Student: Which surface of the target does this binder cover?

Tutor: A mostly helical patch on a putative O-methyltransferase, along with adjoining loop residues. The binder is a 90-residue miniprotein that meets it mainly through its second and third helices. All the structures and binding effects here come from computation, not measurement.

Student: The target sequence is: MADMTMLSDALTAYIHDHTTPELDIFEQLRAETYAKLSDPQMQVGRVEGRFLELMVKVTGAKRVLEIGTFSGYSSMAMAAGLPDDGKLVTCDVDPVATEIARRFWDRSPWGHKIELRLGDAKQTASELVAAGERFDLVFIDADKSGYVRYFELALELLPIGGVILADNTLWSGRVVDPQSDSDRAIVRFNAHVKNEPRVEHVLLSVRDGIMFCRKRA

The starting binder is: SDDDLDDDSKEKLEKATKKFKKEVKEKGLDVDDEEDLKEIKRLFFANLYKQFSKDSLGYGIKSRQERKFKKMYENGDDHKDLKKFLKSRR

Backbone model:
Amino acid sequence: MADMTMLSDALTAYIHDHTTPELDIFEQLRAETYAKLSDPQMQVGRVEGRFLELMVKVTGAKRVLEIGTFSGYSSMAMAAGLPDDGKLVTCDVDPVATEIARRFWDRSPWGHKIELRLGDAKQTASELVAAGERFDLVFIDADKSGYVRYFELALELLPIGGVILADNTLWSGRVVDPQSDSDRAIVRFNAHVKNEPRVEHVLLSVRDGIMFCRKRA
Amino acid sequence: SDDDLDDDSKEKLEKATKKFKKEVKEKGLDVDDEEDLKEIKRLFFANLYKQFSKDSLGYGIKSRQERKFKKMYENGDDHKDLKKFLKSRR
């Protein structure tokens, strides 16, 4: 019995073939990520990337916060969905992967919309709250132990109707029988969202699971 | 499973795997060394991508192989499955 996150090779190929092709610069970023980084599979793929771009477009988001930049594929995908005056703020601690991200954003039509904040994402998000910054959509894709805190900070930054997307929420299926600290962190996050009356939510079986929340209060 | 792959895909997977294992051996990389483990991972993903980056079928196969490999180095503190994989002929 195959689940949605553990699709057969044939079904995975079918989904890929029925998703709008990415532009060449995304392919080039992926190639460099796979050539230079030790964990390139952490990059969201073109299916999830297209989903993120469409979410930005469908929600009409003008300001996006991303927690977890890596080599910048998801940043670039979401920025491509922004209006001309839109802005994406992305946070990461890793200067190596984000150096790749910066170079590709600079080559893209959307790089002027992207602001990288190197440093601890909890600190960065807290500073944004204190500054009175507002966002329309928050994408969480960083350290799993921080997910509950990132979610709470996101709720402070979002208006009613704002969106949270949290990646890796099926965690390769390990959520059904958690063994490691990271496994338990995702299970805690999913339970936290389930018990949070300020959002309506659905756990989507896209890639490694996306917890899709909308703030309703 | 890998047994369900068509002949072309089996050949590509074998080529990627063989080249990966050869490179790890030639460089004398030690699974228990943190920096060597990073290089082992980079070599695996790079060789897999080289063989399976062209089309949707390759994408699906690559995705599954990446998940299998990730389990080998993320499960357990001693990387026993990865060590077994590196010693195997397949």
């Amino acid at each position: 019995m195959a689940d949605m996150t553990m699709l057969s090779d044939a079904l995975t190929a079918y989904i890929h073939d029925h998703t709008t092709p990415e532009l060449d610069i995304f392919e080039q970023l992926r190639a460099e990520t796979y050539a230079k980084l030790s964990d390139p599979q952490m990059q969201v793929g073109r299916v999830e990337g297209r989903f993120l771009e469409l979410m930005v477009k469908v929600t009409g988001a003008k300001r996006v916060l991303e927690i977890g930049t890596f080599s910048g594929y998801s940043s670039m995908a979401m920025a491509a969905g922004l209006p001309d005056d839109g802005k994406l703020v992305t946070c990461d601690v890793d200067p190596v992967a984000t150096e790749i991200a910066r170079r590709f954003w600079d080559r893209s039509p959307w790089g002027h919309k992207i602001e990288l904040r190197l440093g601890d994402a909890k600190q960065t998000a807290s500073e944004l709250v204190a500054a009175g910054e507002r966002f329309d959509l928050v994408f969480i894709d960083a350290d799993k132990s921080g997910y509950v805190r990132y979610f709470e900070l996101a709720l402070e930054l979002l208006p009613i109707g704002g969106v949270i997307l949290a990646d890796n929420t099926l965690w390769s299926g390990r959520v059904v029988d958690p063994q490691s600290d990271s496994d338990r962190a995702i299970v805690r996050f999913n339970a936290h969202v389930k018990n949070e009356p300020r959002v309506e939510h659905v756990l989507l079986s896209v890639r490694d699971g996306i917890m899709f929340c909308r703030k309703r209060a | 499973s890998d047994d369900d792959l068509d002949d072309d895909s089996k050949e590509k997977l074998e080529k990627a795997t063989k080249k990966f294992k050869k490179e790890v051996k030639e460089k004398g990389l030690d699974v228990d060394d943190e920096e060597d483990l990073k290089e082992i991972k980079r070599l695996f993903f790079a060789n897999l991508y080289k063989q399976f980056s062209k089309d949707s079928l390759g994408y699906g196969i690559k995705s599954r192989q990446e998940r299998k490999f990730k389990k080998m180095y993320e499960n357990g503190d001693d990387h026993k499955d990865l060590k077994k994989f590196l010693k195997s002929r397949r």

What does Phe45→Tyr do in the binder's second helix?

Tutor: The modelled interface improves, and this candidate becomes the parent, the design on which further mutations are made. Either ring rests against the target's Tyr34, Pro40 and Gln41. The added hydroxyl may suit these partly polar surroundings, but the unchanged contacts don't explain the gain.

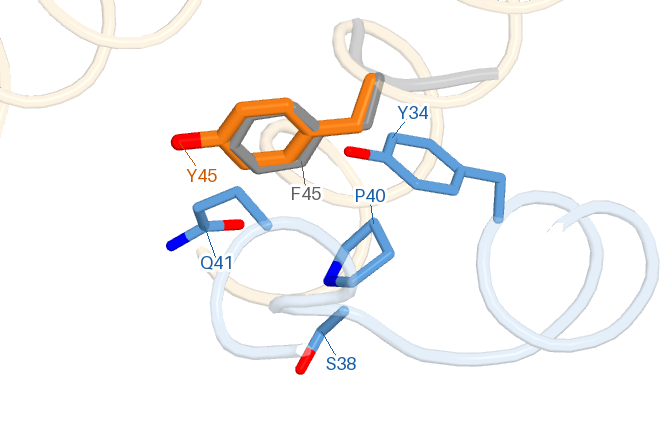
Phe45→Tyr, with the old side chain gray, the new one orange, and target residues Tyr34, Ser38, Pro40 and Gln41 blue. These views use one predicted model apiece and draw its polar contacts as dashes; a bond that most other predictions lack is treated as absent in the text.

Student: What about Ser56→Asn, in the third helix?

Tutor: The prediction is about level, so serine stays. Asparagine still touches target Ala13, His16 and Asp17, but lacks serine's hydrogen bonds to His16 and the Asp17 backbone. Binder Leu57 gains packing against target Asp9, perhaps compensating, while binder Tyr59 and Arg64 lose theirs against Thr12 and Asp9, respectively.

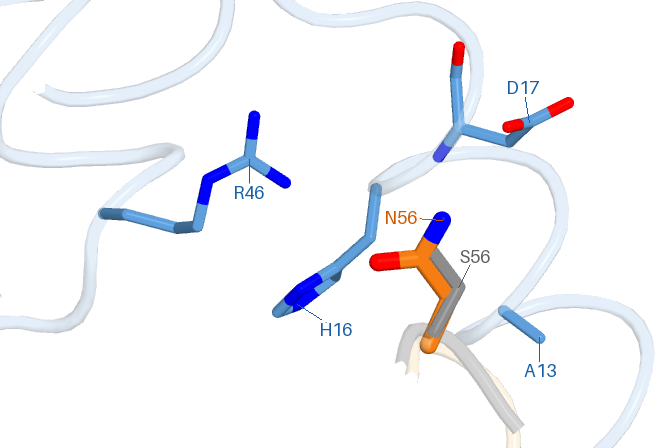
Ser56→Asn beside target Ala13, His16, Asp17 and Arg46.

Student: And Arg42→Leu, in the second helix?

Tutor: It is expected to reduce affinity sharply. Arginine hydrogen-bonds to the backbone of target Ala35 and lies against Lys36 and Leu37. Leucine's shorter, nonpolar side chain cannot make that bond, which may be the cause, though the candidate has no reliable bound arrangement to inspect.

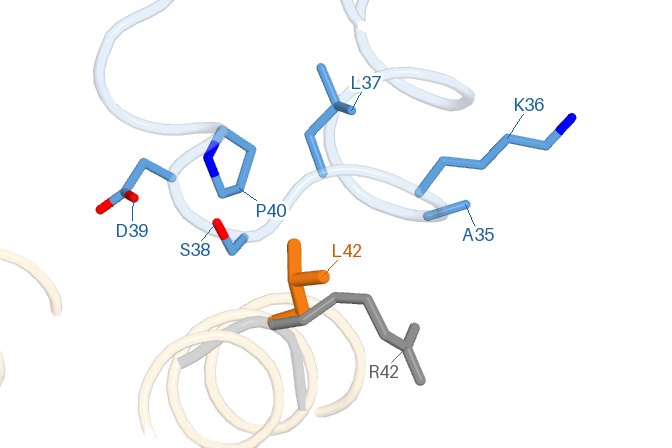
Arg42→Leu overlaid on the parent's pose, with target residues Ala35 through Pro40.

Student: How does Gly60→Ala fare?

Tutor: It comes out ahead in the prediction and joins Tyr45 in the parent. Glycine, in the third helix, only grazes target Asp9, Thr12 and Ala13, whereas alanine nestles against all three, although binder Ile61 loses contact with Asp9. The methyl group probably fills a small gap, and alanine also favors a helix more than glycine does.

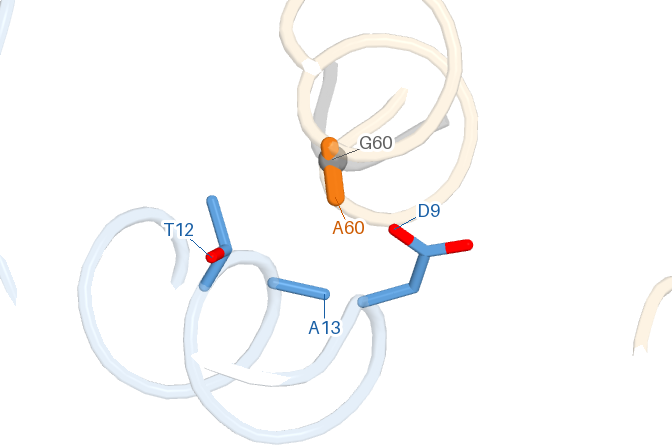
Gly60→Ala facing target Asp9, Thr12 and Ala13.

Student: What happens with Ala60→Gln?

Tutor: The predicted effect is negative, so alanine remains. Glutamine keeps the same three target neighbors and adds packing and a hydrogen bond with His16. Those contacts alone don't account for the result. Confining a long, flexible, polar side chain may cost more than the new bond repays.

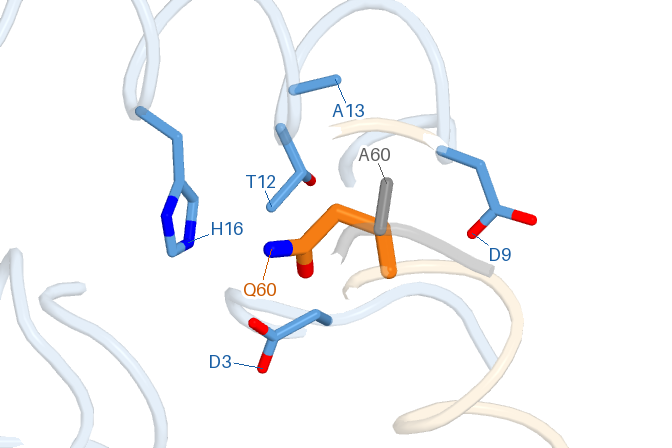
Ala60→Gln among target Asp9, Thr12, Ala13 and His16.

Student: How does Ser56→Asp compare with the parent?

Tutor: The two are roughly tied in the prediction, and the parent stands. Aspartate touches target Ala13 and His16, but loses the His16 hydrogen bond and puts a negative charge near Asp17. Binder Ala60 also loses contact with Ala13. These changes look unfavorable, so the tie is unexplained.

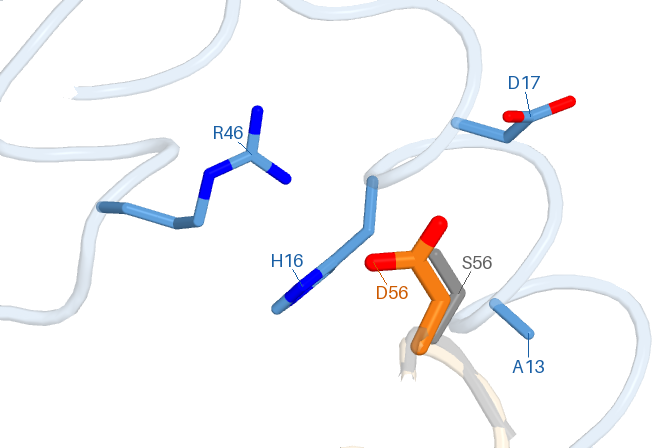
Ser56→Asp near target Ala13, His16, Asp17 and Arg46.

Student: What does Glu66→Pro do, further along the third helix?

Tutor: The modelled interface deteriorates severely. Glutamate hydrogen-bonds to target Tyr34 and sits against both Tyr34 and Gln41. With proline, the binder cannot be placed with confidence. Proline lacks the hydrogen-bonding group and tends to disrupt helices, and either could matter.

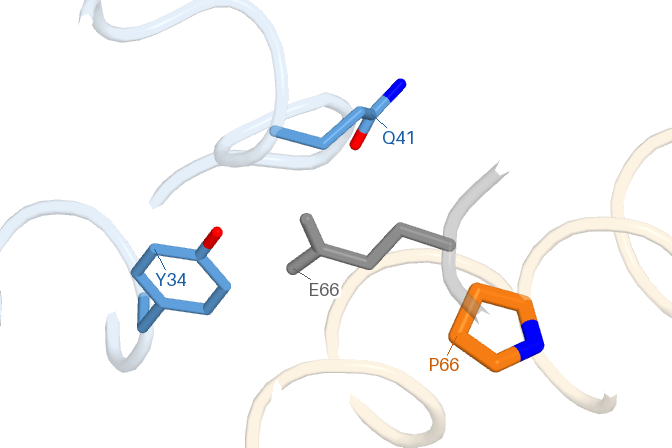
Glu66→Pro with target Tyr34 and Gln41.

Student: And Glu66→Ser?

Tutor: This candidate comes out far behind in the prediction. Serine makes no consistent contact with the target, and binder Lys62 loses its own hydrogen bond to target Tyr34. A polar group apparently isn't enough when the side chain is too short to reach.

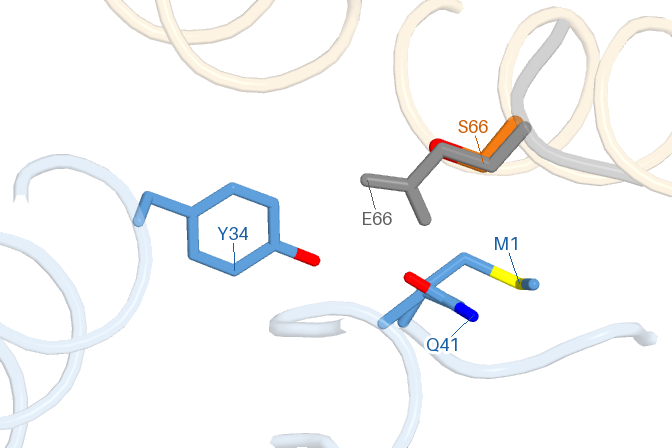
Glu66→Ser with target Met1, Tyr34 and Gln41.

Student: Back in the second helix, what about Arg42→Met?

Tutor: The predicted effect is strongly negative, so arginine stays. No dependable binding geometry emerges. Methionine is long and flexible, but its side chain cannot donate a hydrogen bond to target Ala35. Taken with leucine, this suggests that arginine's charged, hydrogen-bonding tip supplies something that nonpolar bulk cannot.

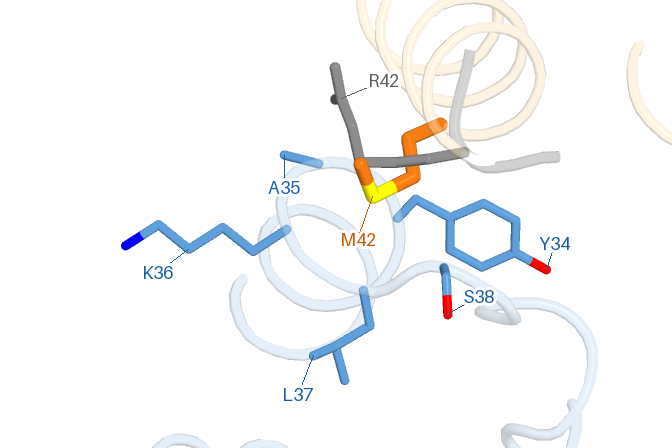
Arg42→Met alongside target residues Tyr34 through Ser38.

Student: How does Glu66→Met turn out?

Tutor: It is expected to hurt a great deal. Methionine still lies against target Tyr34, but the hydrogen bond and the Gln41 contact disappear. Binder Lys62 also loses its bond to Tyr34, and binder Lys41 its packing against target Ser38. Simply reaching the ring seems insufficient.

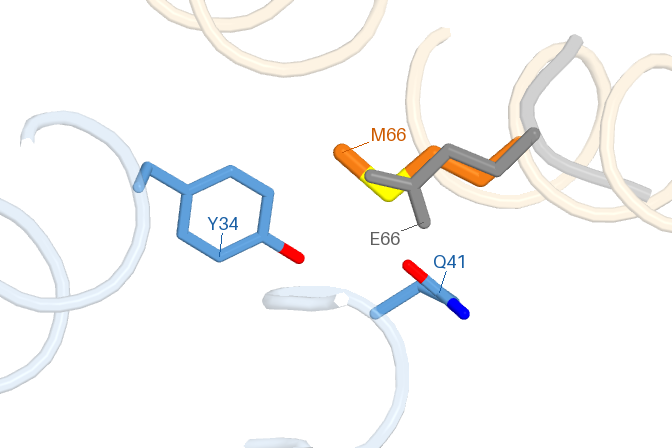
Glu66→Met beside target Tyr34 and Gln41.

Student: And Glu66→Ala?

Tutor: Predicted affinity falls steeply, and the parent keeps glutamate. Where this candidate sits on the target is uncertain. Alanine suits helices, so helix disruption is unlikely to explain all the losses here. The likelier common cause is removal of a carboxylate that can reach target Tyr34.

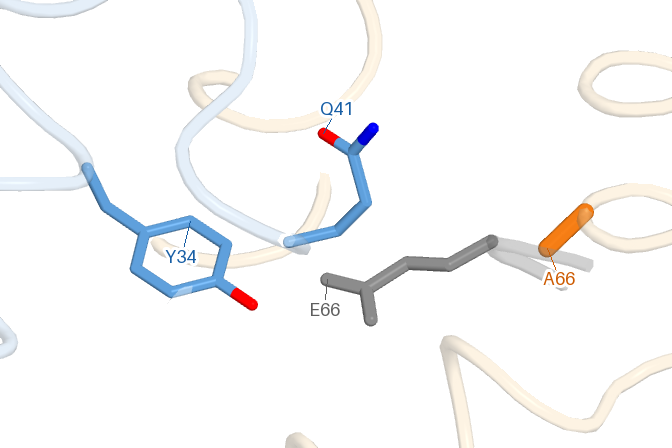
Glu66→Ala overlaid on the parent's pose, with target Tyr34 and Gln41.

Student: What does Lys62→Met do, one helical turn away?

Tutor: It is expected to enhance affinity, and the parent now carries it with Tyr45 and Ala60. Lysine's hydrogen bond to target Tyr34 gives way to methionine packing against that residue. A flexible, sulfur-containing side chain plausibly suits the aromatic ring and avoids partly burying a charge. This also suggests that losing the lysine's bond was not the main problem with Ser66 or Met66.

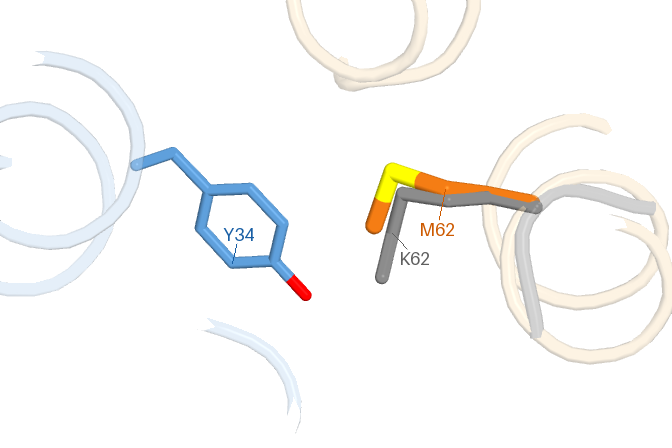
Lys62→Met next to target Tyr34.

Student: What about Arg64→Val, in the same helix?

Tutor: That candidate falls behind in the prediction and is set aside. Arginine forms a salt bridge with target Asp9, which valine hardly reaches. The missing charge pair is the likely reason, and valine's branched shape is also less suited to a helix.

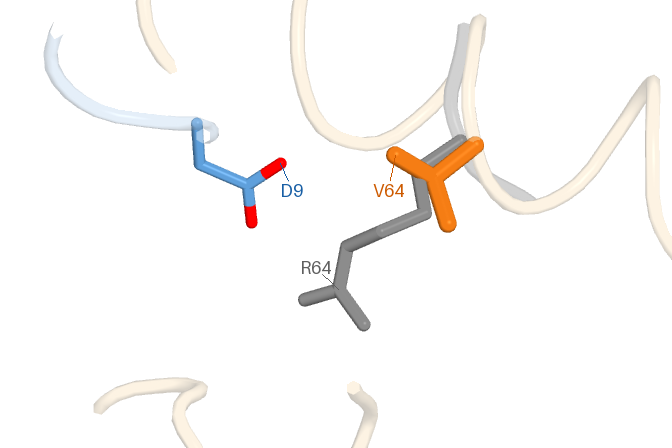
Arg64→Val opposite target Asp9.

Student: How does Ser56→Asn behave on the current parent?

Tutor: The predicted effect is again about neutral, and serine is retained. Asparagine keeps contact with target Ala13, His16 and Asp17 without serine's hydrogen bonds. Binder Leu57 and Ile61 pick up contacts with target Asp9, while binder Tyr59 loses Thr12, so gains and losses may cancel.

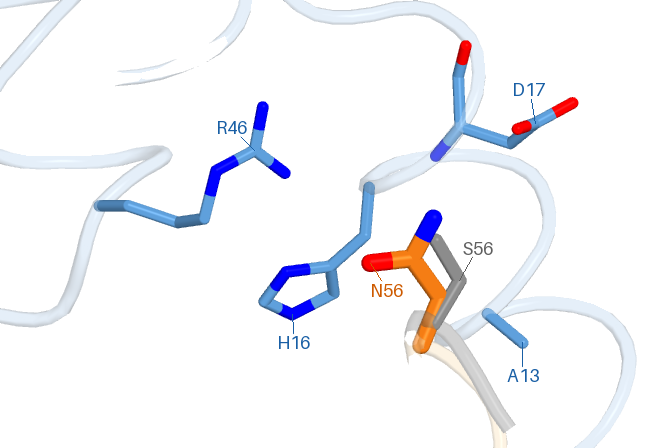
Ser56→Asn with target Ala13, His16, Asp17 and Arg46.

Student: And Glu74→Gln, in the loop after the third helix?

Tutor: Predicted affinity hardly moves, leaving the parent unchanged. Glutamate's salt bridge with target Arg174 is replaced by only a glancing contact. That charge pair seems to contribute little, perhaps because water competes for it or the loop is mobile.

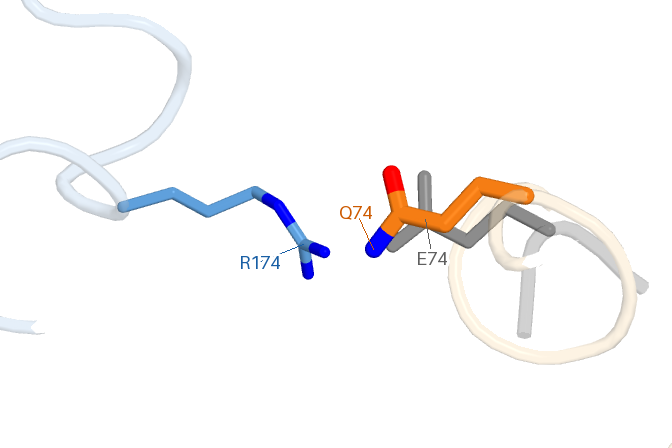
Glu74→Gln near target Arg174.

Student: What is the result of Ser56→Gln?

Tutor: The modelled interface deteriorates, so the mutation is dropped. Glutamine touches target Ala13 and His16 and preserves the His16 hydrogen bond, but loses Asp17. Binder Leu57 gains contact with target Asp9, while binder Tyr59 loses both Thr12 and His16. Since the shorter asparagine and aspartate are tolerated, the extra length may be displacing Tyr59.

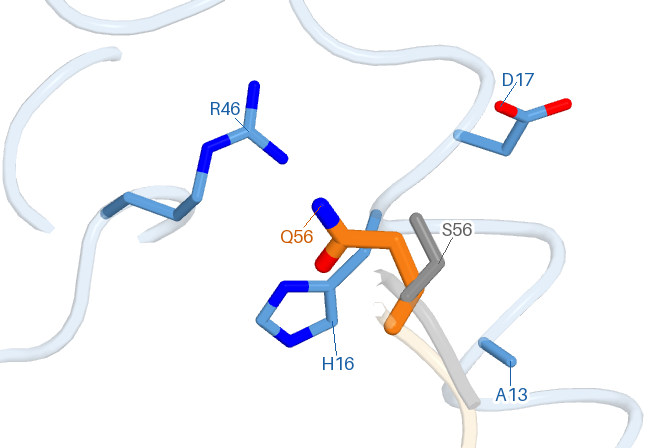
Ser56→Gln beside target Ala13, His16, Asp17 and Arg46.

Student: Which design is best overall?

Tutor: The one carrying Phe45→Tyr + Gly60→Ala + Lys62→Met. It comes out far ahead of the start in the prediction, with a confidently modelled interface.

Its sequence is: SDDDLDDDSKEKLEKATKKFKKEVKEKGLDVDDEEDLKEIKRLFYANLYKQFSKDSLGYAIMSRQERKFKKMYENGDDHKDLKKFLKSRR

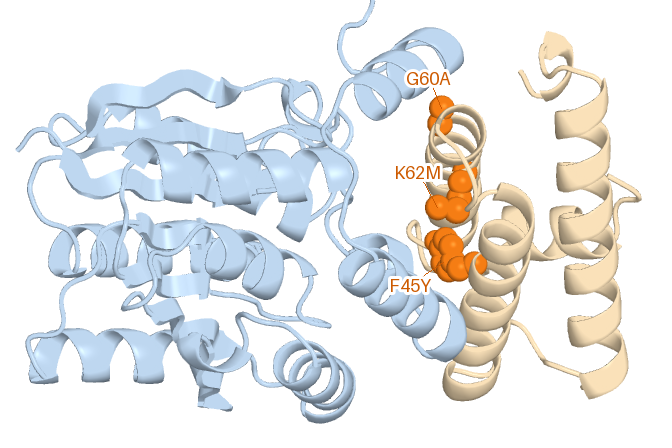
The whole complex, with the target pale blue, the binder pale orange, and binder Tyr45, Ala60 and Met62 as orange spheres.

Student: So what does this target want from a binder?

Tutor: The predictions favor surrounding target Tyr34 with aromatic side chains at binder positions 45 and 49, methionine at 62 and a hydrogen-bonding glutamate at 66. Tyrosine is preferred to phenylalanine at 45, while the case for Tyr49 rests on modelled contacts alone. They also favor arginine at 42, reaching the backbone of target Ala35, and at 64, pairing with target Asp9.

Against the target helix bearing Ala13 and His16, compact side chains do best: alanine at 60 and serine at 56, where asparagine and aspartate are about as good. The charge at binder position 74 appears optional. The predictions argue against glutamine at 56 or 60 and valine at 64, and most strongly against trading Arg42 or Glu66 for short or nonpolar side chains.